The starting design is a 117-residue nanobody that finds no settled way to sit on its target, a DUF7344 domain-containing protein from Halostella. Every complex described here is a computed model, and every binding outcome a prediction rather than a measurement.

The target: MSDGNRDDRDGNTGPGSRNLSSAPSLDTVFDLLSARRRRYVIYYLVDMDDDTVDCDSLVEHVASLESDTDPSAERIDRVAADLYQIHLPKLDDAGVVDFDSRTDTVRFWGQPSIEEYAEHAAMQELPDWYGSH

The starting nanobody: QVQLQESGGGLVQAGGSLRLSCKASGITFSSYRNTWYRQAPGKERELVALINRRGRIMTVDSVKGRFTISRDNVQNTVYLEMNNLKPEDTAVYYCNASSLFLRRNYWGQGTQVTVSS

A model of the two together, with the target as the first chain:
């Protein structure tokens, strides 16, 4: 992540500035929700107490969602590689998170439209935990 | 022992209002996604509204603008304010608290809401 725009911001004068409060397009929403592992990341971020989580905790939770038993170290390593190389950068590019690979942390900004679709998807994908009786 | 107890249901005329409450014991609601569901006789249970841990609210289109979910963390209570009620809103309303990472899913016993013409 590198913007290179560290100097004189004369205030927020343009609509093309980094306004993270803007709703993403429907195409962006579907793209972010198109991968099972990336959905699991989003579900965790929506459910966590804090706005920020360390990547190790995120990796462990995602790996646990994918397995009926405790995930192996090999599984955890594969999930970590995938999250670092693909899913966290993609969420960062879309403005859903700030992914800091130097400190290995993720800050979740929250996007009402992403959260709304993610809640619906979680009810279908994880019925034992939502809406199933 | 975890319990979710709904209250505030009853008989009301069309166009009227009700406020449902769901009080929890044995858990802290703010650690959970809180959802109201309803089930009319002979129908499947359907989502009405939810409030997640971060305070984001989702309300289904059929009740949007009429129903409002809220959470009071001090009272450990979730509410559903129902306005401009219609006969189609007649159902048993259920409170739910769920957490993906705690692997817990709790249901209340339900409260009857009946809207007469």

Residues are numbered sequentially along each chain, not by an antibody scheme. All replacements are in the binder, and each trial builds on the best design so far, called the parent sequence.

The first trial puts lysine in place of Arg53 in CDR2 and glutamate in place of Arg104 in CDR3, which is predicted to make the nanobody bind better. A defined pose appears, with Lys53 forming salt bridges to the target's Asp47 and Asp49 and a hydrogen bond to the Asp47 backbone. Glu104 only grazes the target's Trp129. Without an earlier pose to compare, the cause of the gain is unclear. Both replacements carry forward.

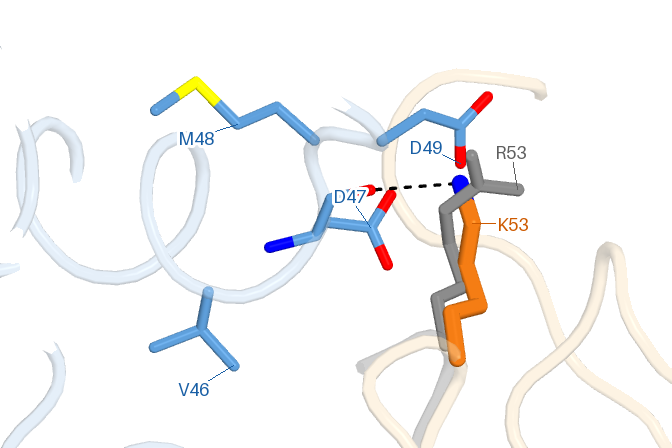
Lysine (orange) in place of Arg53 (gray), with target residues Val46 to Asp49 in blue. In every panel, a dashed line is a polar contact in that particular model; only those that persist from model to model count as bonds in the text.

With alanine in place of Arg54 and glutamate in place of Arg56, both in CDR2, the computed outcome is a large loss. In the parent sequence, Arg54 rests against the target's Val46 and Phe108, while Arg56 lies on Pro112 and pairs with Glu115. The variant has no reliable pose, perhaps through lost packing, lost charge attraction, or both.

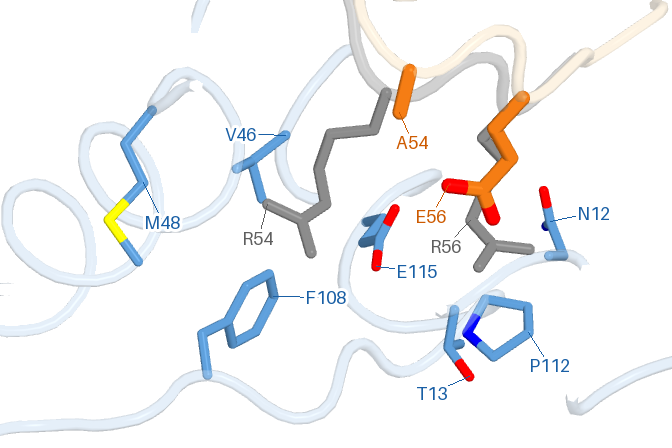
Alanine at 54 and glutamate at 56, laid onto the earlier pose near the target's Val46, Phe108, Pro112 and Glu115.

Leucine in place of Lys53 and tyrosine in place of Phe101 in CDR3 leave the modelled hold tighter. Leu53 gives up the salt bridges but stays against the target's Asp47. The ring at 101 keeps the target's Tyr44 and Asp47, trading His61 and Leu65 for Met48. New hydrogen bonds elsewhere may contribute: binder Ser31 reaches target Asp49, and binder Tyr37 and Arg54 reach the target backbone at Tyr130 and Leu45, respectively. Both replacements join the parent sequence.

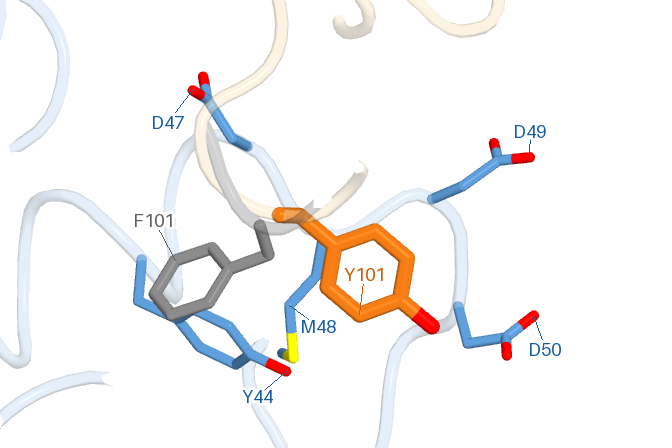
Tyrosine in place of Phe101, with the old binder laid onto the new pose by the target's Tyr44, Asp47 and Met48.

Methionine in place of Leu50 and lysine in place of Arg56 have a strongly unfavorable effect on predicted binding. Of these CDR2 residues, Leu50 leans on the target's Glu119 and Arg56 forms its salt bridge with Glu115. The new side chains preserve hydrophobicity and charge, so the contacts do not readily explain why the pose becomes uncertain.

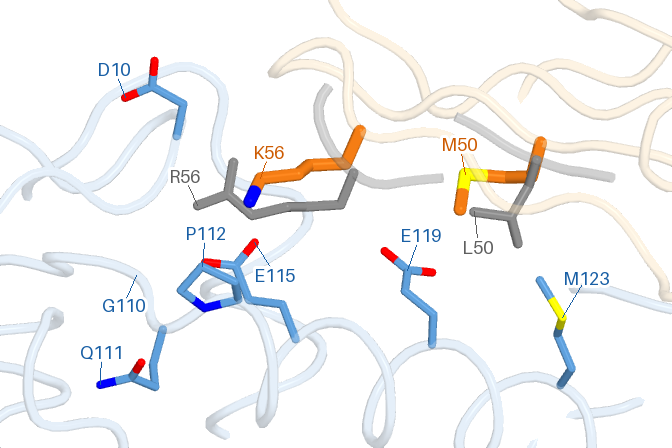
Methionine at 50 and lysine at 56, with the target's Pro112, Glu115, Glu119 and Met123.

In the variant with glutamate in place of Leu100 and serine in place of Arg103, both in CDR3, the expected hold is far weaker. Leu100 nestles among the target's Tyr43, Trp129, Tyr130 and Asp47, whereas Arg103 only brushes the surface. A carboxylate among aromatic rings and beside an aspartate is a plausible reason the pose is lost.

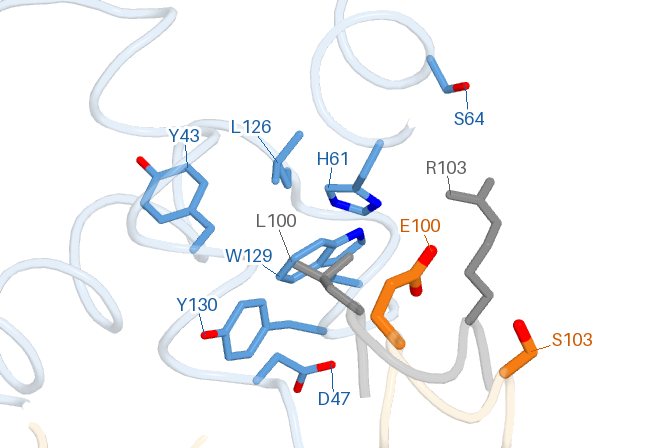
Glutamate at 100 and serine at 103, with the target's Tyr43, Asp47, Ser64 and Trp129.

Histidine in place of Leu50 and tyrosine in place of Arg54 are predicted to make the nanobody bind much worse. Arg54 hydrogen-bonds to the target backbone at Leu45, Val46 and Met48, a network that tyrosine is unlikely to reproduce. Histidine also makes the contact with the target's Glu119 more polar. No clear pose remains to tell these effects apart.

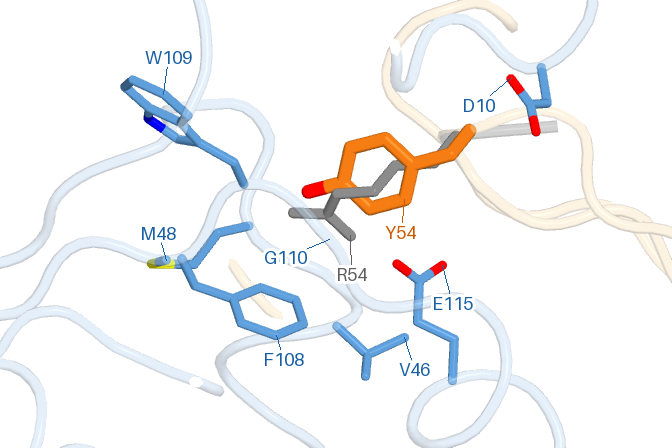
Tyrosine in place of Arg54, laid onto the earlier pose near the target's Val46, Met48 and Phe108.

For phenylalanine in place of both Arg54 and Leu100, the modelled result is a steep loss of engagement, with no dependable pose. A phenyl ring cannot donate arginine's hydrogen bonds to the target backbone. At 100 it remains hydrophobic, but may be too bulky for the space beside the target's Tyr43 and Trp129.

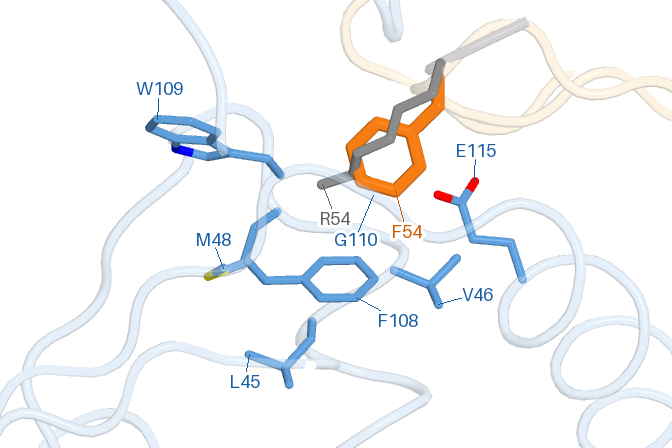
Phenylalanine in place of Arg54, laid onto the earlier pose by the target's Leu45, Val46, Met48 and Phe108.

Histidine in place of Arg33 in CDR1 and glutamine in place of Asn52 in CDR2 leave the predicted hold far looser. Arg33 forms salt bridges with the target's Asp47 and Glu119, and Asn52 hydrogen-bonds to its Glu115. Shorter, mostly neutral histidine probably cannot keep those bridges, and glutamine's extra length may misplace the amide.

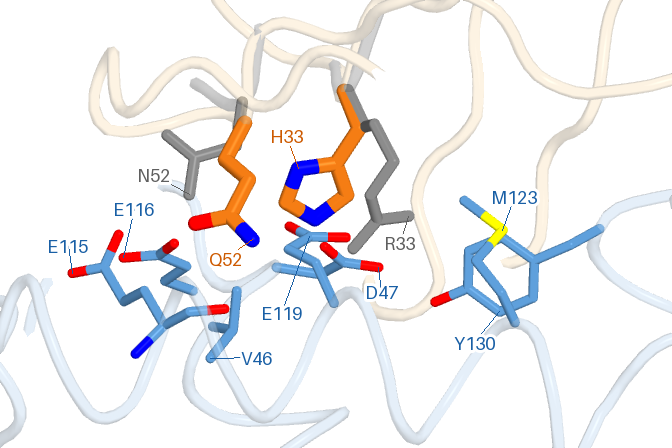
Histidine at 33 and glutamine at 52, laid onto the earlier pose with the target's Asp47, Glu115 and Glu119.

Glutamate in place of Arg56 and glycine in place of Asn105 in CDR3 have a favorable effect on computed binding. Glu56 exchanges a salt bridge for a like charge near the target's Glu115, hardly a gain in itself. Gly105 bonds through its backbone to that of the target's Trp129, also Asn105's partner.

The pose shifts, which may be what helps. In the binder framework, Tyr37 now meets the target's Glu119 and Met123, and Leu47 settles on Glu119. Binder Ser31 lets go of target Asp49, while Arg33's packing and Tyr37's hydrogen bond with target Tyr130 disappear. Both replacements are kept. Since Glu56 is tolerated here, losing Arg54 looks the likelier problem in the second trial, although the parent sequence differed.

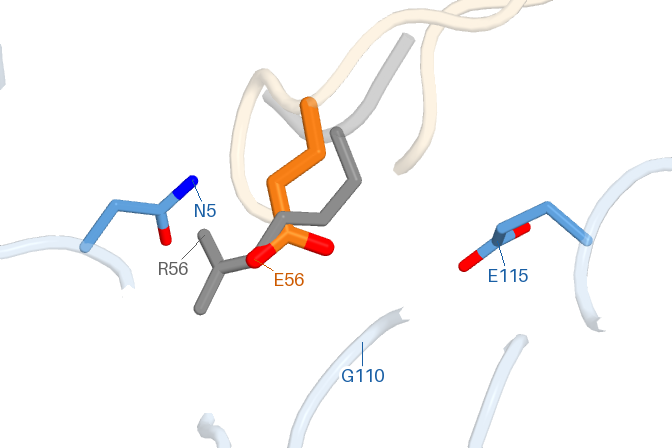
Glutamate in place of Arg56, with the old binder laid onto the new pose near the target's Gly110 and Glu115.

With threonine in place of Ile57 and alanine in place of Met58, both in CDR2, the modelled hold is much weaker. Ile57 has no lasting contact with the target, but Met58 lies across its Pro112 and Glu116. Alanine is probably too short to cover that patch, though threonine could also disturb the binder itself.

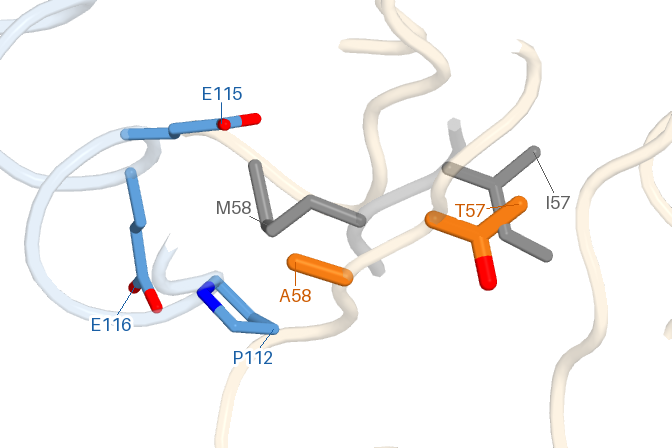
Threonine at 57 and alanine at 58, with the target's Pro112, Glu115 and Glu116.

Alanine in place of both Met58 and CDR3's Ser98 is expected to make the nanobody bind far worse. Ser98 sits against the target's Tyr130, and Met58's packing is again cut back. Both variants with Ala58 lack a settled pose, which suggests the methionine matters, though neither tests it alone.

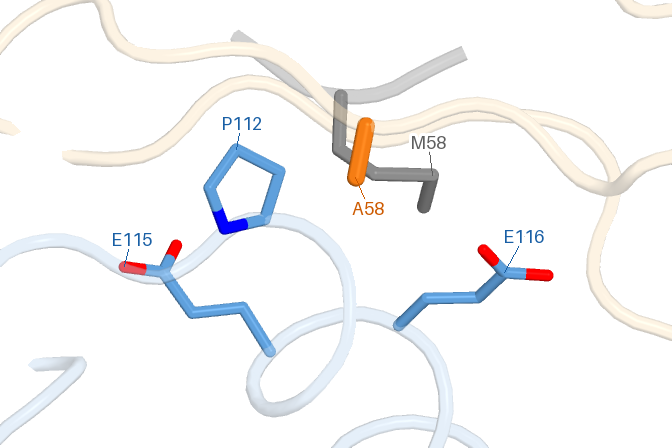
Alanine in place of Met58, with the target's Pro112, Glu115 and Glu116.

The predicted outcome of asparagine in place of Leu100 and isoleucine in place of Gly105 is a large loss. Leu100 touches the target's Tyr43 and Trp129, rings likely to suit a polar amide less well. Branched isoleucine may also strain the backbone where Gly105 bonds to Trp129.

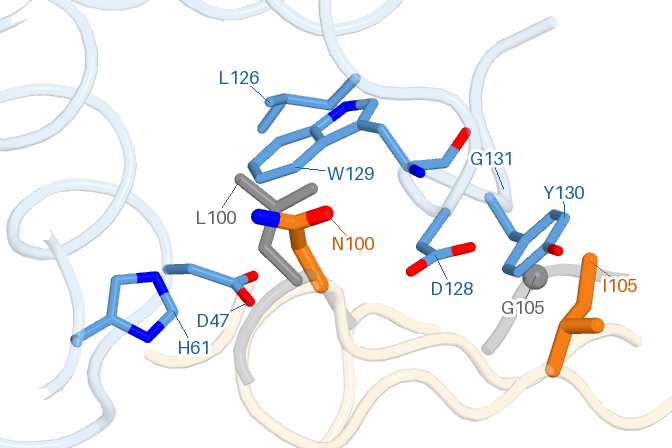
Asparagine at 100 and isoleucine at 105, with the target's Asp47, Trp129 and Tyr130.

Threonine in place of Ser99 and leucine in place of Arg103 leave the computed hold much looser. Ser99 merely skims the target, but in the shifted pose Arg103 hydrogen-bonds to the target's Ser64 and lies against its Trp129. Leucine's side chain cannot make such bonds, and threonine's added methyl might crowd CDR3.

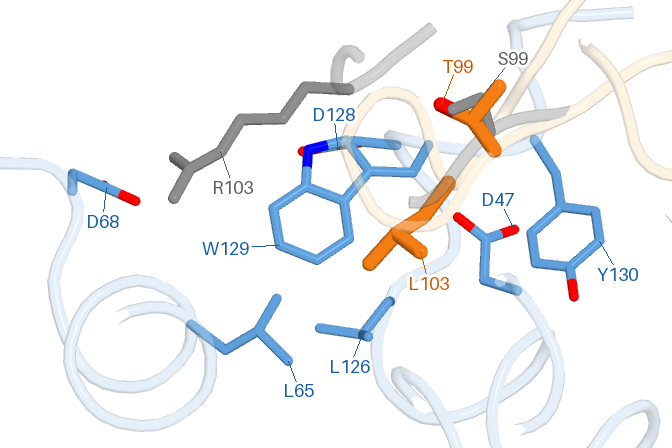
Threonine at 99 and leucine at 103, laid onto the earlier pose near the target's Asp47, Leu65 and Trp129.

Tyrosine in place of Leu53 and phenylalanine in place of Leu100 are strongly unfavorable for predicted binding. Leu53 now rests on the target's Met48 and Asp49, and Leu100 on its Tyr43 and Trp129. Either ring may be too large. Phe100 has accompanied a lost pose before, which casts some suspicion on it.

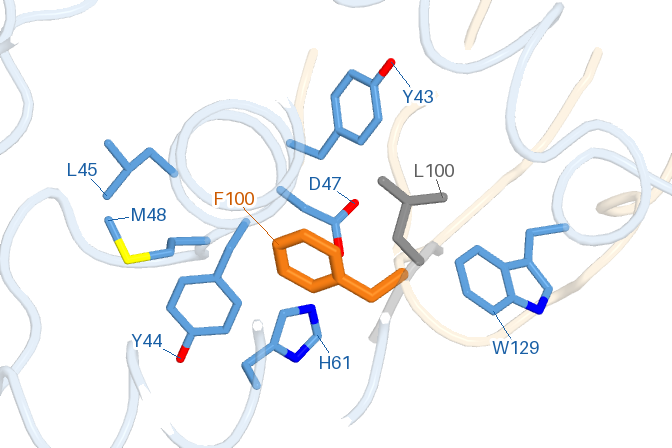
Phenylalanine in place of Leu100, laid onto the earlier pose by the target's Tyr43, Asp47 and Trp129.

In the variant with serine in place of Leu53 and valine in place of Arg103, the expected hold is far weaker. Serine offers less surface to the target's Met48, and valine lacks the reach and hydrogen-bond donors that Arg103 brings to the target's Ser64. Either could explain why no firm pose emerges.

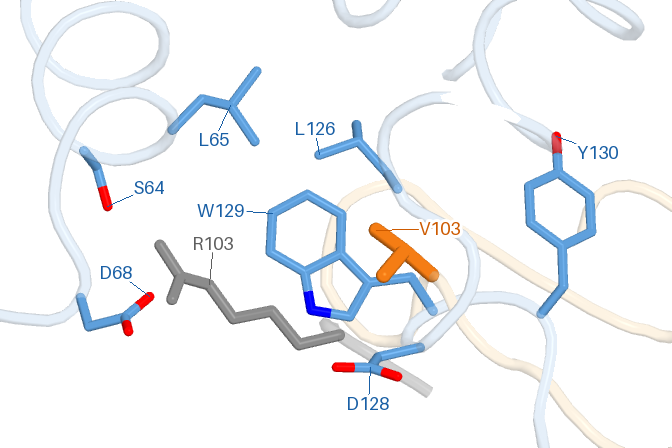
Valine in place of Arg103, laid onto the earlier pose near the target's Ser64, Leu65 and Trp129.

Aspartate in place of Glu56 and proline in place of Ser98 are predicted to make the nanobody bind much worse. Aspartate retains the negative charge that sat near the target's Glu115. Proline constrains the backbone where Ser98 meets the target's Tyr130 and may distort CDR3, though the trial does not isolate it.

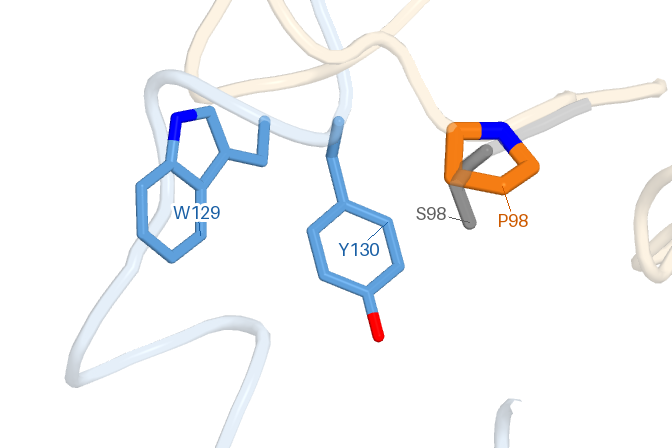
Proline in place of Ser98, laid onto the earlier pose beside the target's Trp129 and Tyr130.

With valine in place of Asn52 and phenylalanine in place of Asn96 in CDR3, the modelled outcome is a large loss. Asn52 hydrogen-bonds to the target's Glu115, and Asn96 to the backbone of its Tyr130. Neither hydrophobic side chain can take over, which may be why the pose dissolves.

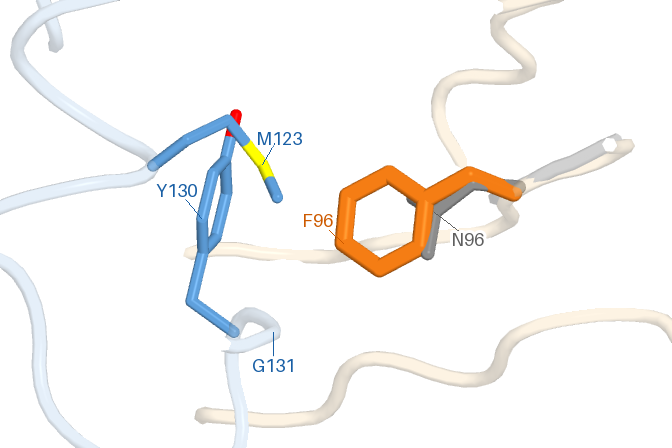
Phenylalanine in place of Asn96, with the target's Met123, Tyr130 and Gly131.

The best design overall comes from the ninth trial and carries Leu53, Glu56, Tyr101, Glu104 and Gly105. It is predicted to bind far better than the start, although confidence in its modelled interface is only moderate.

Its sequence: QVQLQESGGGLVQAGGSLRLSCKASGITFSSYRNTWYRQAPGKERELVALINLRGEIMTVDSVKGRFTISRDNVQNTVYLEMNNLKPEDTAVYYCNASSLYLREGYWGQGTQVTVSS

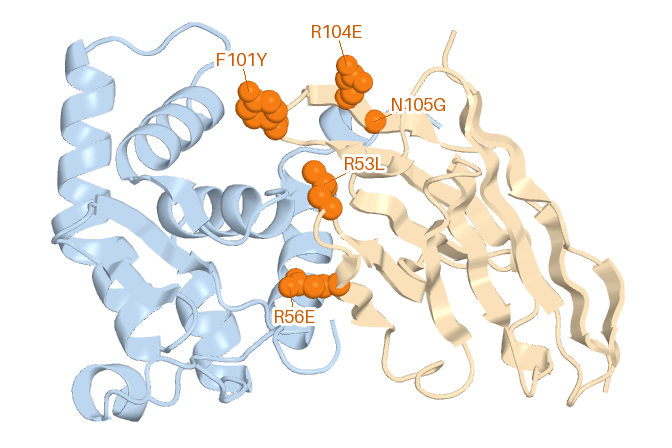
The whole final complex, with the target pale blue, the binder pale orange and side chains that differ from the start as orange spheres.

The predictions favor a binder that meets this target's acidic helices and exposed backbone with well-placed polar groups. That means arginine at 33 for the target's Glu115 and Glu119, arginine at 54 for its Glu115 and the Leu45 and Met48 backbone, and arginine at 103 for its Ser64, with asparagines at 52 and 96. Positive charge is not needed everywhere, since the best design sheds it at 53, 56 and 104.

For packing, they favor leucine at 100 against the target's Tyr43 and Trp129, leucines at 50 and 53, and methionine at 58 over the target's Pro112. Tyrosine fits at 101, while small Ser98 and Gly105 sit by the target's Trp129 and Tyr130. The binder's framework extends the interface through Tyr37, Arg45, Leu47 and Trp107, none of which was varied.

The models argue against polar or aromatic side chains at 100, giving up the arginines at 33, 54 or 103, shortening Met58, and stiffening or crowding CDR3. Because every trial changes two residues together, these single-position preferences remain inferences.